Q: The target is a putative pyridoxamine 5'-phosphate oxidase domain from Microlunatus: MTAHDYWLAMSRGAKIVELDRAESLRLLAAKKVGRLAFVHDGAPTVMPMNFTLAGDRIVFRTLAHGSGARAVDNPVAFEVDDIDDFLEAGWSVVVNGTAELLTEEELNQLREHAPEPWAEGPRTLFIAIPMDQVSGRQLVPR

The starting binder is a nanobody: QVQLVETGGGLVQPGGSLRLSCTASGFSIKIFAMTWYRQAPGKQRELVAVILASGKDTNYTDSVRGRFTISRDNTKNMVYLQMNSLKPEDTAVYYCNVQPLDSWGQGTQVTVSS

Where do they meet?

A: The site spans the target's Arg21–Ala30 helix, the strand and turn from Asn50 to Arg57, and a helix and loop from Glu106 to Trp118. All three nanobody CDRs take part, and numbering is sequential along each chain. The structures and outcomes are model predictions, so experiments could tell a different story. Each round mutates the template, meaning the best design so far.

Q: What does T35N/D57W do?

A: It is predicted to bind far worse, with no reliable pose. Binder Thr35 in CDR1 only grazes target Ala29, while Asp57 in CDR2 sits near the like-charged target Asp56. Tryptophan removes that charge but may be too bulky, though either mutation could be responsible.

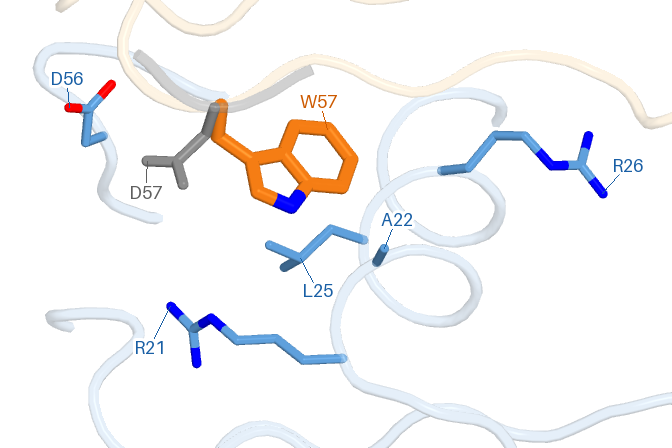
D57W near target Arg21, Leu25 and Asp56, with the old side chain gray, the new one orange and target residues blue. These views use one predicted model apiece and draw its polar contacts as dashes; the discussion ignores those that don't recur across predictions.

Q: And F27L/S28W, in CDR1?

A: This pair underperforms badly in silico. In the template, Phe27 rests on target Ala114 and Pro115, and Ser28 pairs its backbone with target His113. The variant has no dependable pose, so lost ring packing and added bulk are only possible explanations.

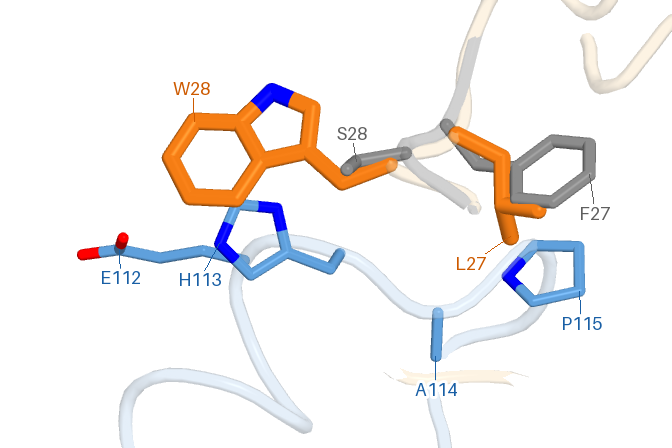
F27L/S28W overlaid on the template's pose, beside target His113, Ala114 and Pro115.

Q: What about L52M, in CDR2?

A: It is predicted to bind far better and becomes the template. Leu52 packs against target Asp56, whereas methionine also reaches target Leu53, probably because its longer, flexible chain fits the surface more closely. In CDR1, Ser28 adds a hydrogen bond to target His113, and Ile31 trades target Gln109 for His113.

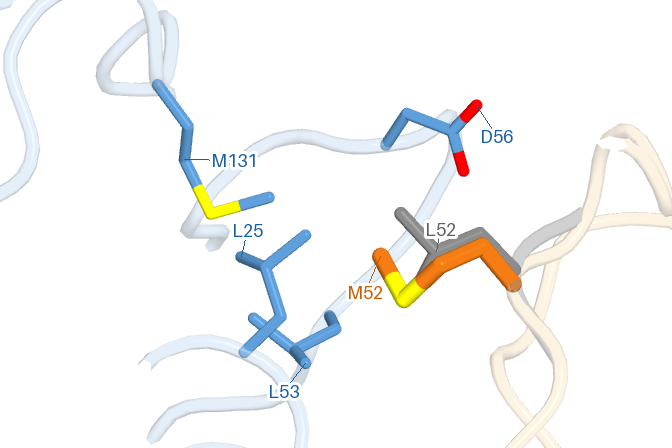
L52M among target Leu25, Leu53, Asp56 and Met131.

Q: How does F27N/A33Y fare?

A: The pair is predicted to destabilize the complex severely, and no convincing pose emerges. Binder Phe27 lies on target Pro115, a nonpolar contact that asparagine would imitate poorly. Binder Ala33 pairs backbones with target Leu53, where tyrosine may lack room.

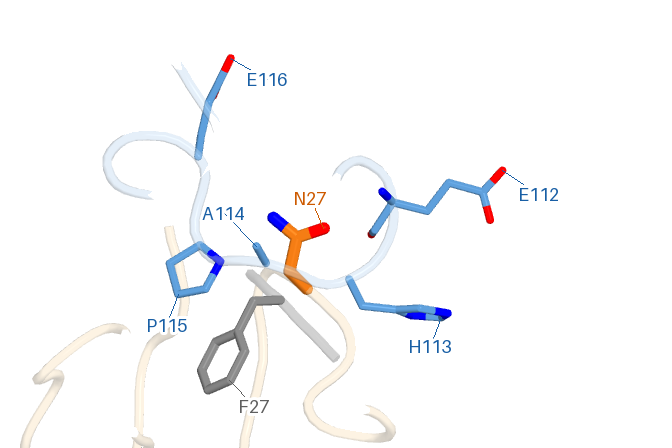
F27N overlaid on the template's pose, near target His113, Ala114 and Pro115.

Q: What happens with K30S/P100G/L101S?

A: It is predicted to bind worse. In CDR1, Ser30 gives up most of lysine's contact with target His113. In CDR3, Pro100 packs against target Thr52, Pro115 and Trp118, and Leu101 bonds through its backbone to target Lys32, but their replacements merely brush Lys32. Glycine plausibly leaves that patch uncovered and loosens the loop.

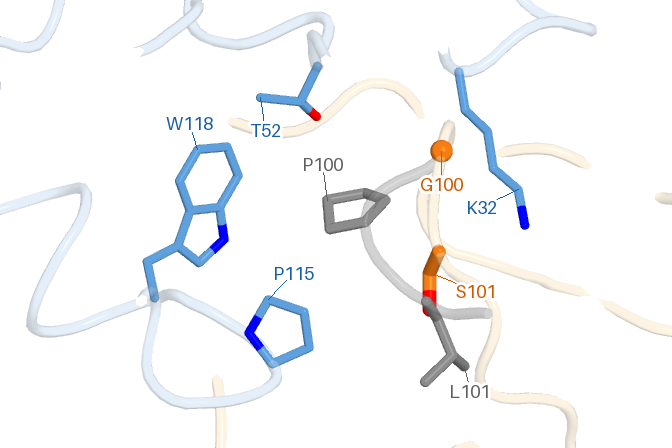
P100G/L101S with target Lys32, Thr52, Pro115 and Trp118.

Q: And S28T/K30S/I31W, all in CDR1?

A: This set outperforms the template in silico and replaces it. Thr28 keeps serine's bonds to target His113, while Ser30 makes no lasting contact. Ile31 touches target Leu110 and His113; tryptophan lets go of His113 but spreads across target Ala54, Gly55, Leu102, Glu106 and Leu110, retaining the backbone bond to Gly55. That broader packing is a likely, though not isolated, source of the gain.

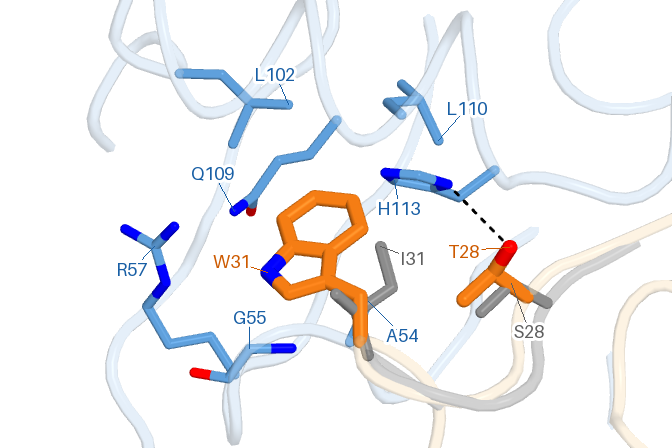
I31W/S28T with target Ala54, Gly55, Leu102, Leu110 and His113.

Q: What comes of S54D/D57E/P100G/L101S?

A: Binding is predicted to be worse. Binder Glu57 forms a salt bridge to target Arg21 that aspartate does not. However, binder Asp54 replaces serine's hydrogen bonds to target Asp56 with a like charge, and Gly100 again gives up proline's packing. Binder Thr28 also loses its bonds to target His113. These losses may mask a useful salt bridge.

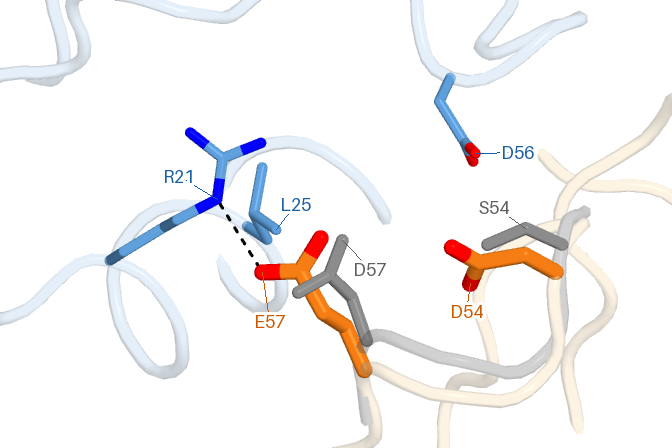
D57E/S54D beside target Arg21, Leu25 and Asp56.

Q: What about A53Y/D102N?

A: It underperforms by a wide margin in silico, without a trustworthy pose. Binder Ala53 bonds through its backbone to target Asp56, and tyrosine may crowd that turn. In CDR3, asparagine removes the charge behind Asp102's salt bridge to target Lys32. The two effects cannot be separated here.

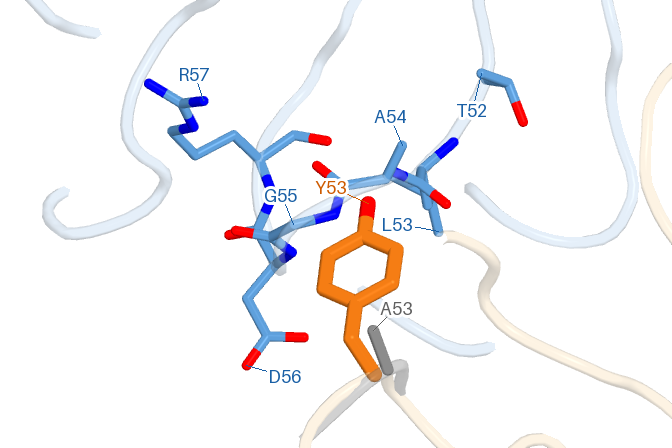
A53Y overlaid on the template's pose, along target Leu53 to Arg57.

Q: How about W31F/D57E?

A: This pair is predicted to stabilize the complex and is carried forward. Binder Phe31 keeps most of tryptophan's contacts, exchanging target Leu102 for Gln109. Binder Glu57 stays on target Leu25, and its extra methylene apparently carries the charge away from target Asp56 and into a salt bridge with Arg21. Either mutation, or both, could supply the gain.

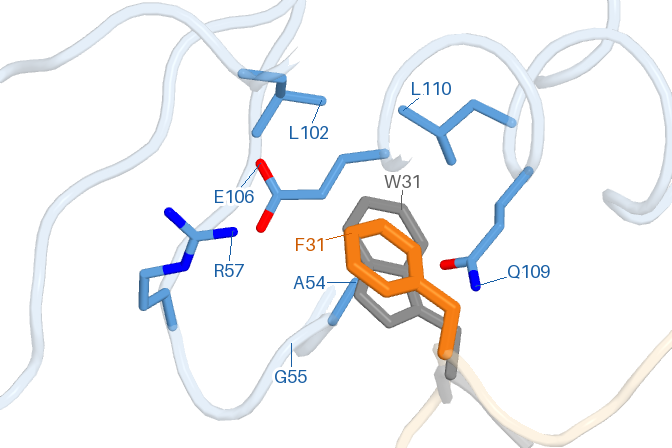
W31F among target Ala54, Gly55, Glu106, Gln109 and Leu110.

Q: What does F32Q do in CDR1?

A: On its own, it is predicted to bind much worse. Phe32 nestles among target Thr52, Ala54, Leu110, Ala114 and Pro115, while glutamine offers only a hydrogen bond to Thr52. Binder Pro100 also slips off Thr52 and Pro115. The ring appears to be a hydrophobic anchor that a polar bond cannot replace.

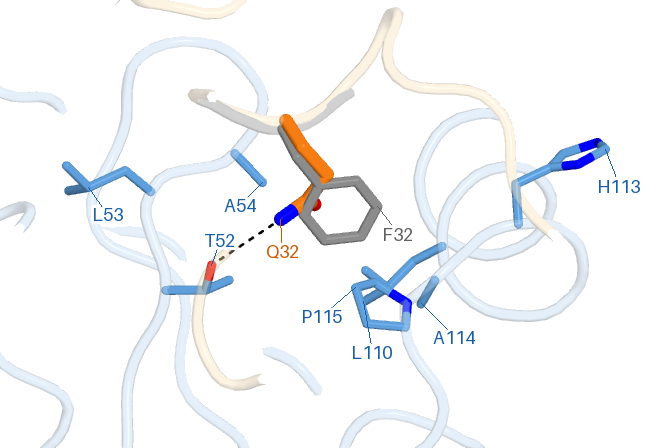
F32Q with target Thr52, Ala54, Leu110, Ala114 and Pro115.

Q: And S54K, in CDR2?

A: It underperforms in silico. Lysine keeps the backbone bond to target Asp56 and lies against it, but loses serine's side-chain hydrogen bond and forms no salt bridge. A short, well-placed hydroxyl seems to suit this aspartate better than either charge.

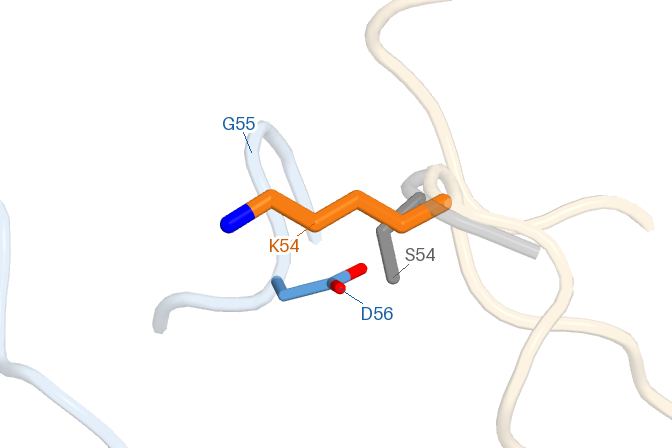
S54K next to target Gly55 and Asp56.

Q: What is the result of F27I/Q99S?

A: The complex is predicted to be greatly destabilized. Gln99 in CDR3 hydrogen-bonds to the backbones of target Leu28, Lys31 and Leu53, as well as to Thr52. Serine, presumably too short, keeps only the Thr52 bond. Binder Ile27 retains target Pro115 and swaps Ala114 for His113, so the lost polar network looks the likelier cause.

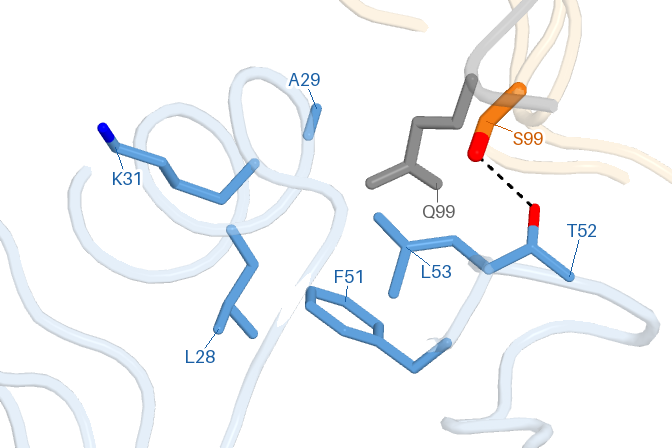
Q99S with target Leu28, Lys31, Thr52 and Leu53.

Q: What about A53K alone?

A: It is predicted to bind far worse, and no credible pose remains. Binder Ala53 holds its backbone against target Asp56. Although lysine would complement that charge, the result suggests there is little room for a long side chain.

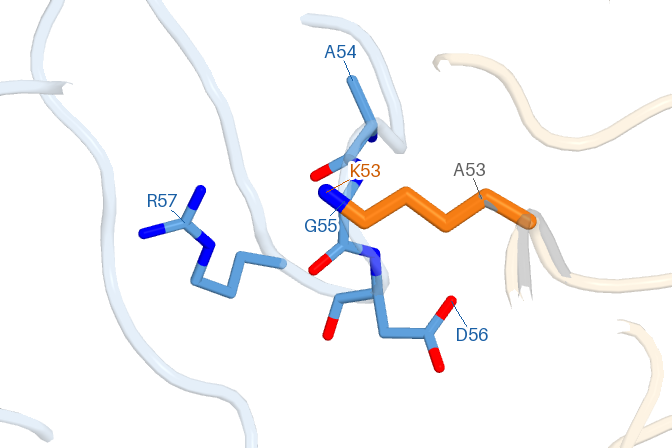
A53K overlaid on the template's pose, near target Gly55, Asp56 and Arg57.

Q: And F27W/T35I/N59S/P100R?

A: The combination is predicted to bind better and becomes the template. Binder Arg100 keeps proline's contacts with target Thr52 and Trp118, trades Pro115 for Asn50, and adds hydrogen bonds to the backbones of Lys32 and Phe51. Binder Trp27 covers target His113 and Pro115, Ile35 still only grazes target Ala29, and Ser59 preserves asparagine's contacts with target Ala22 and Arg26. Arginine's new bonds are an appealing explanation, but no variant tests them alone.

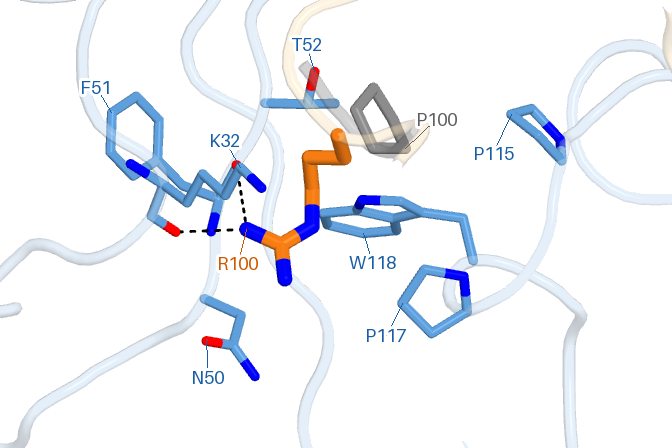
P100R among target Lys32, Asn50, Phe51, Thr52 and Trp118.

Q: How does V50M/A53F fare, in CDR2?

A: It underperforms heavily in silico. Met50 adds target Leu25 to valine's contact with Ala29, and Phe53 adds packing on target Asp56, while framework Leu47 loses target Ala30. The contacts do not explain so large a drop, although every variant enlarging binder position 53 fares badly.

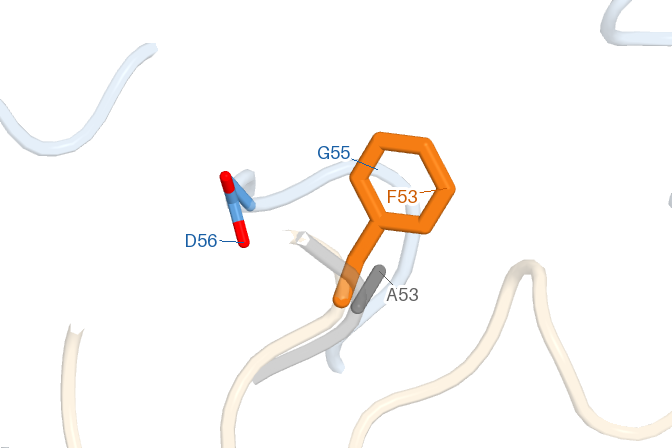
A53F beside target Gly55 and Asp56.

Q: Which design comes out best?

A: The template from the F27W/T35I/N59S/P100R round, which also carries S28T/K30S/I31F/L52M/D57E relative to the start. It is predicted to bind far better than the starting nanobody, with a confidently modelled interface: QVQLVETGGGLVQPGGSLRLSCTASGWTISFFAMIWYRQAPGKQRELVAVIMASGKETSYTDSVRGRFTISRDNTKNMVYLQMNSLKPEDTAVYYCNVQRLDSWGQGTQVTVSS

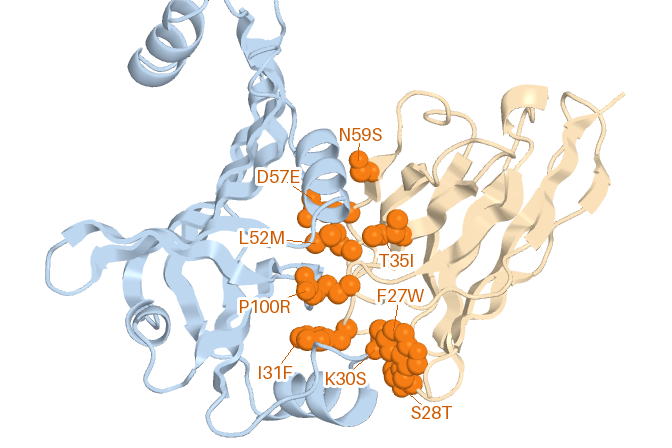
The whole final complex, with the target pale blue, the binder pale orange and side chains that differ from the start as orange spheres.

Q: What does this target want from a binder?

A: The predictions favor aromatic side chains in CDR1: Phe32 against target Leu110 and Ala114, a ring at 31 between target Gly55 and Leu110, and probably a ring at 27 over target Pro115. Backbone bonds from binder positions 31 and 33 hold the target's Leu53–Gly55 stretch.

In CDR2, they favor flexible, nonpolar Met52 on target Leu53, small Ala53, and the Ser54 hydroxyl facing target Asp56. Glu57 reaching target Arg21 also looks useful. In CDR3, they favor long hydrogen-bonding side chains, Gln99 and Arg100, that reach the target's backbone, with Asp102 paired to target Lys32.

The clearest things to avoid are a polar replacement for binder Phe32, a large side chain at 53 and lysine at 54. Aspartate at 54, a shortened residue at 99 and glycine at 100 are also disfavored, though that evidence comes only from combined mutations.